# Fitting an antibody to the C-terminal domain of SMU_1296

A protein surface that mixes charged side chains with aromatic rings poses a chemical problem: a binder must cover the nonpolar patches while compensating the polar groups it strips of water. Here an antibody Fv faces such a site, a largely helical surface on the GST C-terminal domain of SMU_1296, an uncharacterized GST-like protein from Streptococcus mutans serotype c.

Target sequence: DWAQRTEVLNWLFWQMGAAPFVGGGFGHFFSYAPEKLEYPINRFTMETKRQLDLLNKELANKPYIAGEDYTIADIAIWSWYGRLAQDALYEGAYKFLALGTYQHLLDWTERIAQRPAVKRALEVDYKAIK

Starting Fv: VH: QVQLQESGPGLVKPSETLSLTCTVSGFSMSFNLWHWVRQAPGKGLEWLGVIFVNEPPHYNTPFTSRLTISVDTSKNQFSLKLSSVTAADTAVYYCARDDILAIDHWGQGTLVTVSS VL: EIVLTQSPDFQSVTPKEKVTITCRASQSIKNGVHWYQQKPDQSPKLLIKHANQLESGIPSRFSGSGSGTDFTLTINSLEAEDAATYYCQQDFSVPETFGQGTKLEIK

Structure prediction before any mutation:
Amino acid sequence: DWAQRTEVLNWLFWQMGAAPFVGGGFGHFFSYAPEKLEYPINRFTMETKRQLDLLNKELANKPYIAGEDYTIADIAIWSWYGRLAQDALYEGAYKFLALGTYQHLLDWTERIAQRPAVKRALEVDYKAIK
Amino acid sequence: QVQLQESGPGLVKPSETLSLTCTVSGFSMSFNLWHWVRQAPGKGLEWLGVIFVNEPPHYNTPFTSRLTISVDTSKNQFSLKLSSVTAADTAVYYCARDDILAIDHWGQGTLVTVSS
Amino acid sequence: EIVLTQSPDFQSVTPKEKVTITCRASQSIKNGVHWYQQKPDQSPKLLIKHANQLESGIPSRFSGSGSGTDFTLTINSLEAEDAATYYCQQDFSVPETFGQGTKLEIK
């Protein structure tokens, strides 16, 4: 279906452009920079929260990001934003970004986390680190 | 050396606005979360809300229409205004600092009584 | 809203005994639970953060455990100074909430 395919591709492209602001921007200055620099942290916090708000609003009326079905768009987006919502990326970021206010994003995060393939993937990553 | 000190009127009339200020020393206002928590006499702790500098505050549900929390970084202060108070708002009010991991510093608290 | 239910509400205990206080969340809050001690006419004091991380300056007789919905604060050898009211608190979801409190008295 052309409409469904386009929706999935739009979200994939969105994630490719958006996620670097979370990892390379927010995560770097919040967690890894040798000095806490207020302006960069605030700038990337604002952008990250804008992205979280967008995702949360989109998920208010659908179970997955591109609609009724779990797609590769969910997989791609969940790897950053789902893990951020699980407090799994940067110590203190969950509370700092007020992730607890984005209820639809949290529900979507848990829905995907409970899938058997996702549970297996998370367990492999954990064991490989050991 | 780290101190949070609540200040404001200890007596407020019903229907008026309760206004408190917390003066912070020993911390930058940035990179911390700033909470207000209250405790009615003989009762438990009730979370009111939290603010991060330059961000909108988050409020406990019953207070969203009556509560305003704001920060003034030039004075190293944050404040609480609770409008339309009743006797049910009589409590000790605490300000608190959260280092983003947990609330680890509390003011000494100030009793506010709502009475005619 | 996440409700935290502590048990017991009150306990009278003998010095040197082990004391256990529980906190149950109405839904999973992972490890987003913190424990506070409040002595009469004093402000709360943080004891444990993130379910099991002892705060700096807190005696090692205090410990915490649990995840998900069931959490425990343990005082392994109670001292007279531990007479206080204890609260659990969650910051996993907004609004943040406190348990109703557990009052410990020394026999």

All structures and outcomes come from a structure prediction model and its scoring of the interface, without experimental confirmation. The prefixes H: and L: mark the antibody's heavy and light chains, and unprefixed residues belong to the target. Numbering is sequential along each chain.

## 1. Tyrosine in place of L:Phe92

In CDR-L3, L:Phe92 rests against Tyr94 and hydrogen-bonds to it through the backbone. With tyrosine here, the candidate ranks about the same, so phenylalanine stays. Both interactions persist, suggesting that the added hydroxyl contributes little.

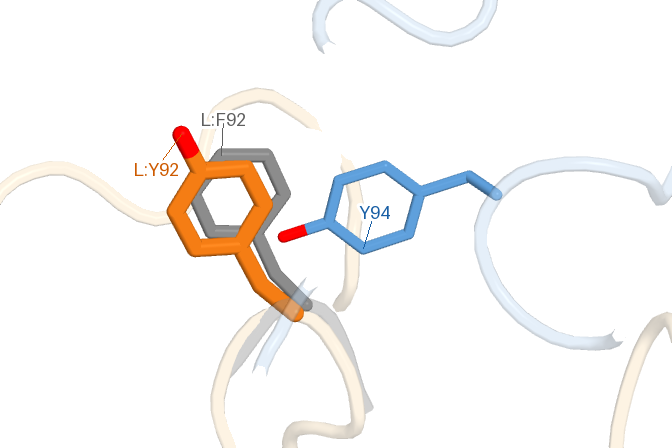
Tyrosine in place of L:Phe92 beside Tyr94, with the old side chain gray, the new one orange and the target blue. The close-ups each come from a single predicted structure, whose polar contacts are dashed; the text goes by what most predictions agree on, which may be fewer bonds.

## 2. Serine in place of H:His58

H:His58, in CDR-H2, lies against Ala98 and Thr101. Serine makes the modelled interaction weaker and is not kept. The model cannot place this candidate reliably, so no contacts are available to explain the loss.

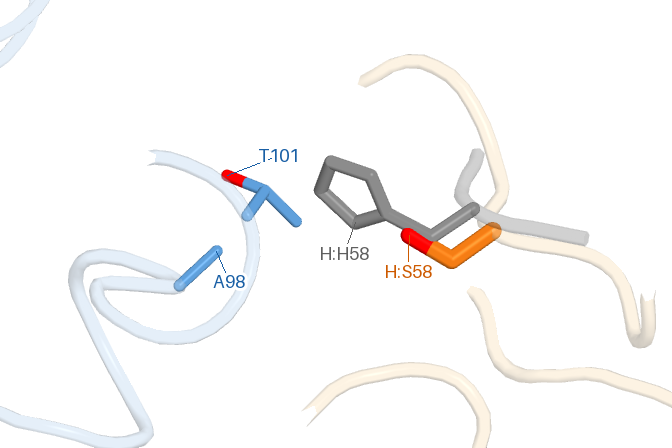
Serine in place of H:His58, with Ala98 and Thr101.

## 3. Glutamine in place of H:Phe52

The ring of H:Phe52, also in CDR-H2, meets Phe96. The glutamine candidate ranks far better and becomes the best design so far. Its amide hydrogen-bonds to the backbone of Phe96, and H:Phe31 now contacts that residue too, although H:Asp98 loses its packing against Lys95. The likely benefit is a satisfied backbone group, with a neighbouring ring supplying the nonpolar cover.

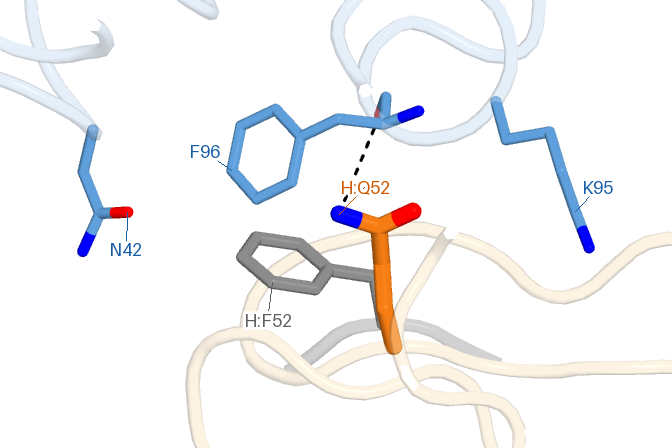
Glutamine in place of H:Phe52, with Asn42, Lys95 and Phe96.

## 4. Glutamine in place of H:His58

In the updated design, H:His58 leans on Thr101. Glutamine is inferior by the score, and histidine remains. The new side chain only grazes Ala98 and Thr101. Elsewhere, H:Ile100 gains a backbone hydrogen bond to Lys95, while H:Leu33 loses contact with that lysine. A flexible amide may fill this spot less well than a flat ring.

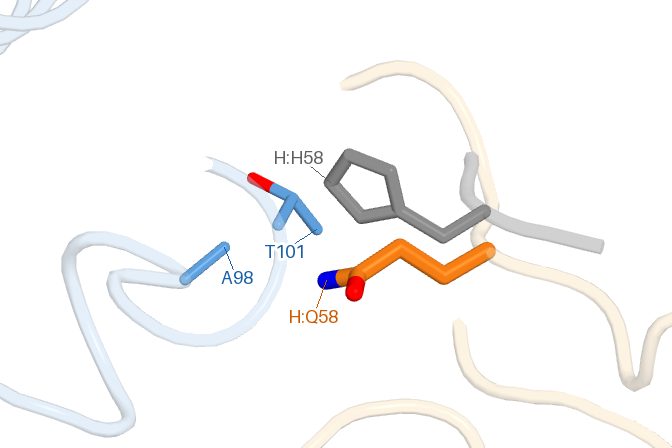
Glutamine in place of H:His58, near Ala98 and Thr101.

## 5. Arginine in place of L:Lys30

L:Lys30, in CDR-L1, scarcely reaches Gln86. With arginine the modelled interface improves greatly, and the change is carried forward. Arginine lies along Gln86 and hydrogen-bonds to the backbone of Ala85. Since the charge is unchanged, the gain probably reflects the reach and hydrogen-bonding geometry of the guanidinium group.

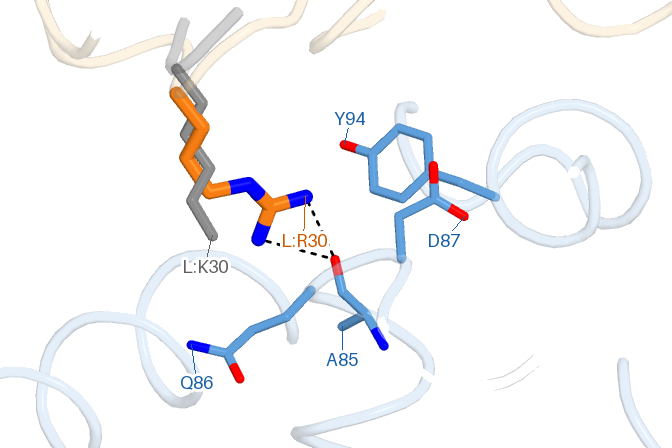
Arginine in place of L:Lys30, with Ala85, Gln86, Asp87 and Tyr94.

## 6. Leucine in place of L:Phe92

L:Phe92 now touches Leu106 as well as Tyr94. The leucine candidate ranks worse and is set aside. It preserves the packing and backbone hydrogen bond with Tyr94 but misses Leu106, suggesting that a smaller hydrophobic side chain cannot span the patch.

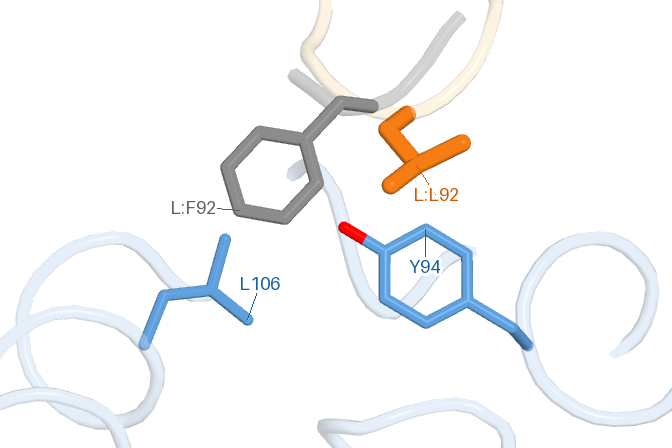
Leucine in place of L:Phe92, with Tyr94 and Leu106.

## 7. Leucine in place of L:Glu96

L:Glu96, in CDR-L3, makes only glancing contact with Lys95. By the model, the leucine candidate is less likely to bind, so glutamate stays. Leucine finds no lasting partner on the target, though H:Leu101 gains a backbone hydrogen bond to Lys95. Opposite charges attract without close packing, which may explain the value of the glutamate.

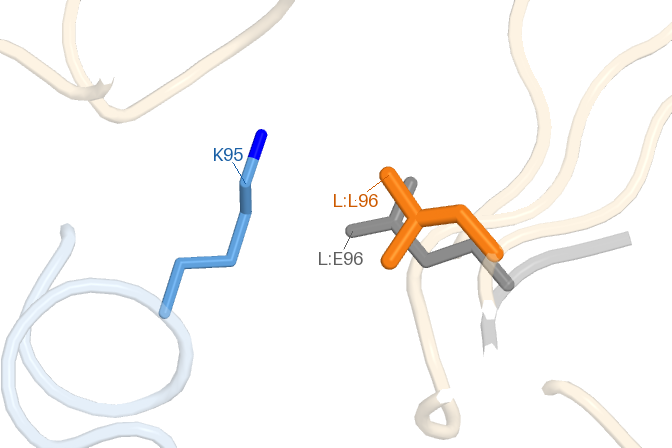
Leucine in place of L:Glu96, with Lys95.

## 8. Changes at H:Phe31, H:His58, L:Asp91 and L:Ser93

This candidate has histidine in place of H:Phe31, threonine in place of H:His58, tryptophan in place of L:Asp91 and asparagine in place of L:Ser93. Beforehand, H:Phe31 in CDR-H1 contacts Lys36, Glu38, Ile41 and Phe96, and H:His58 touches Thr101. In CDR-L3, L:Asp91 forms a salt bridge with Lys95, and L:Ser93 hydrogen-bonds to Gln103.

The modelled interface deteriorates sharply, and none of the changes is kept. No dependable arrangement of the complex emerges. Losing a well-packed phenyl ring and a charge pair is plausibly costly, but the individual effects cannot be separated.

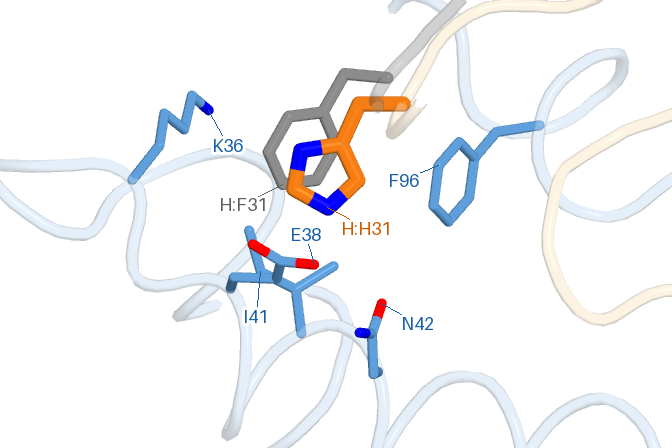
Histidine in place of H:Phe31, with Lys36, Glu38, Ile41, Asn42 and Phe96.

## 9. Serine in place of L:Phe92

L:Phe92 still spans Tyr94 and Leu106. Serine ranks worse, leaving the best design so far unchanged. Only the backbone hydrogen bond to Tyr94 survives. Taken with the tyrosine and leucine results, this points to a preference for a large aromatic side chain.

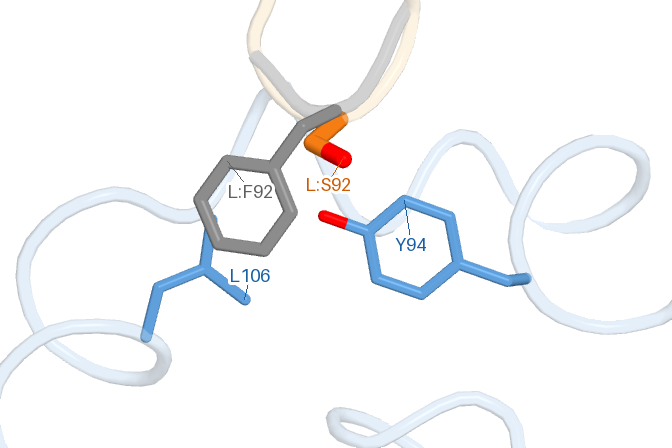
Serine in place of L:Phe92, with Tyr94 and Leu106.

## 10. Arginine in place of L:Gly32

L:Gly32, in CDR-L1, has no consistent contact with the target. The modelled interaction gets stronger with arginine, which joins the best design so far. It forms a salt bridge with Asp87 and lies against Tyr94 and Lys95, while L:Phe92 gives up its packing against Tyr94. The new interactions apparently outweigh both that loss and the nearby positive charge of Lys95.

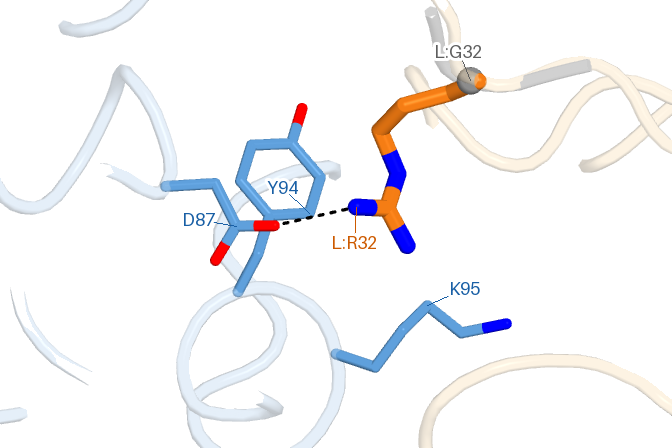
Arginine in place of L:Gly32, with Asp87, Tyr94 and Lys95.

## 11. Changes at H:Phe31, H:Asp98, L:Asp91 and L:Phe92

The changes are serine in place of H:Phe31, isoleucine in place of H:Asp98, glycine in place of L:Asp91 and leucine in place of L:Phe92. H:Phe31 covers the patch around Ile41, H:Asp98 in CDR-H3 and L:Asp91 both pair with Lys95, and the L:Phe92 ring meets Leu106.

The candidate is far inferior by the score and is dropped. Its position on the target is uncertain. Removing aromatic bulk and carboxylates together probably undermines both packing and charge pairing, though no single change can be blamed.

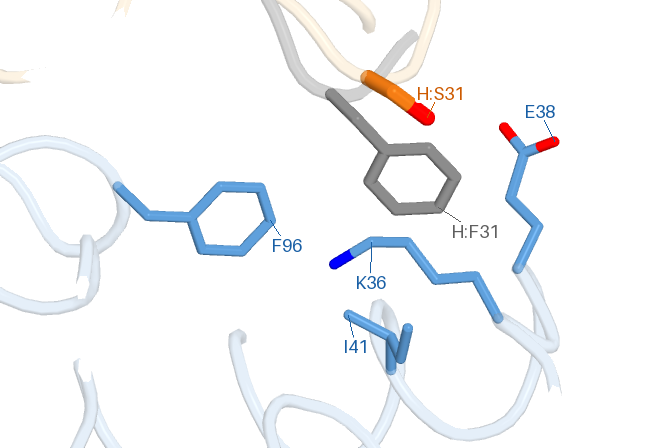
Serine in place of H:Phe31, overlaid on the earlier design's pose, with Lys36, Glu38, Ile41 and Phe96.

## 12. Serine in place of L:Asp91

L:Asp91 sits against Lys95 and forms a salt bridge with it. Serine weakens the modelled interaction, so aspartate is retained. Serine still touches the lysine but cannot balance its charge. L:Arg32 also loses its proximity to Lys95, and L:Ser93 its hydrogen bond to Gln103. This isolated change suggests that the negative charge matters beyond contact alone.

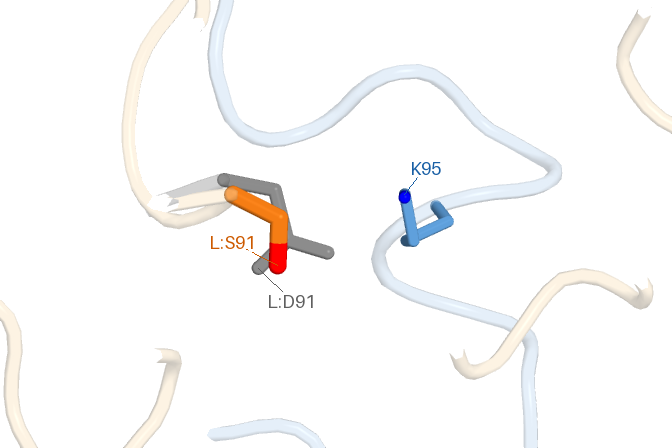
Serine in place of L:Asp91, beside Lys95.

## 13. Changes at H:Glu55, L:Asp91, L:Val94 and L:Glu96

Here the Fv carries aspartate in place of H:Glu55, asparagine in place of L:Asp91, tryptophan in place of L:Val94 and asparagine in place of L:Glu96. H:Glu55 in CDR-H2 touches Lys49, and both light-chain acids now form salt bridges with Lys95. L:Val94 in CDR-L3 fits against Gly100 and Thr101, with a backbone-to-backbone hydrogen bond to Gly100.

This combination ranks far worse and is not carried forward. The model settles on no trustworthy placement. Lost charge pairing or crowding near Gly100 could contribute, but neither is isolated.

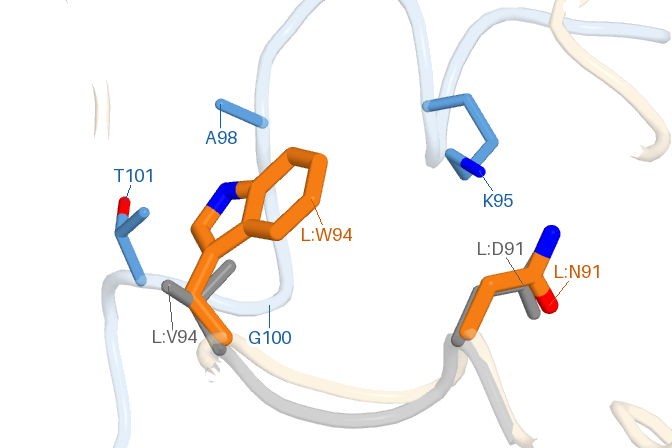
Tryptophan in place of L:Val94 and asparagine in place of L:Asp91, overlaid on the earlier design's pose, with Lys95, Ala98, Gly100 and Thr101.

## 14. Changes at H:Ser30, H:Ile100, L:Phe92 and L:Ser93

This candidate combines leucine in place of each of H:Ser30, H:Ile100 and L:Ser93 with tyrosine in place of L:Phe92. H:Ser30 in CDR-H1 hydrogen-bonds to Glu38, and L:Ser93 to Gln103. H:Ile100 in CDR-H3 contacts Phe30 and Gly92, while L:Phe92 touches Leu106 and keeps its backbone bond to Tyr94.

The modelled interface improves, and the whole set is kept. H:Leu30 and L:Leu93 rest against the serines' former partners, H:Leu100 additionally reaches Phe96, and L:Tyr92 preserves the phenylalanine's contacts. Elsewhere, H:Asn54 hydrogen-bonds to Glu38 and L:Arg30 reaches Glu110, while L:Arg32 stops packing against Lys95. Broader nonpolar contact may explain the gain, but the credit belongs to the group.

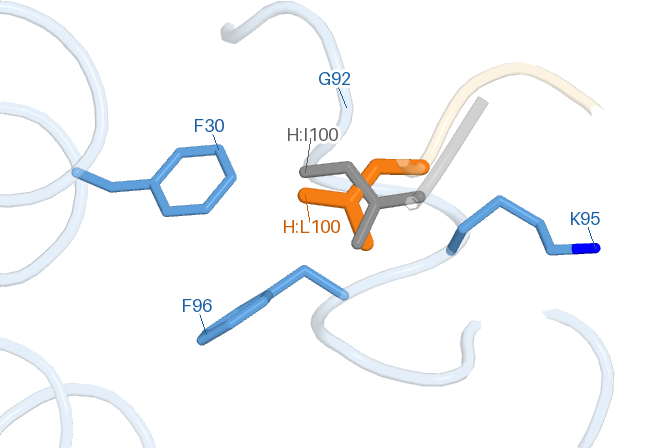
Leucine in place of H:Ile100, with Phe30, Gly92, Lys95 and Phe96.

## What this target wants from a binder

Candidate 14 is the best overall, ranking far better than the start, with a confidently predicted interface.

Its sequence: VH: QVQLQESGPGLVKPSETLSLTCTVSGFSMLFNLWHWVRQAPGKGLEWLGVIQVNEPPHYNTPFTSRLTISVDTSKNQFSLKLSSVTAADTAVYYCARDDLLAIDHWGQGTLVTVSS VL: EIVLTQSPDFQSVTPKEKVTITCRASQSIRNRVHWYQQKPDQSPKLLIKHANQLESGIPSRFSGSGSGTDFTLTINSLEAEDAATYYCQQDYLVPETFGQGTKLEIK

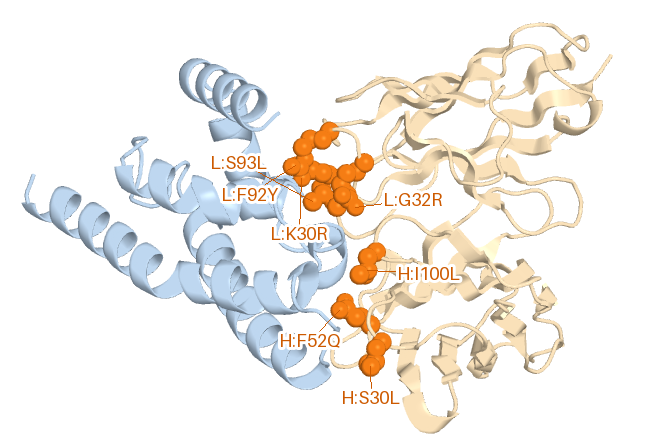
The final complex, with the target pale blue, the binder pale orange and side chains that differ from the start as orange spheres.

The predictions favor an acidic cluster around Lys95, supplied by H:Asp98, L:Asp91 and L:Glu96, with single changes supporting the light-chain pair. They also favor the long, cationic L:Arg30 and L:Arg32 facing the stretch from Ala85 to Asp87, and the amide of H:Gln52 at the backbone of Phe96.

Around these polar contacts, the model prefers an aromatic ring such as L:Tyr92 near Leu106, and H:His58 against Thr101. H:Phe31, H:Leu100 and L:Val94 provide nonpolar packing, although their individual contributions are untested. By these predictions, the changes to avoid are neutralizing the acids around Lys95 and trading the rings of L:Tyr92 or H:His58 for smaller or more flexible side chains.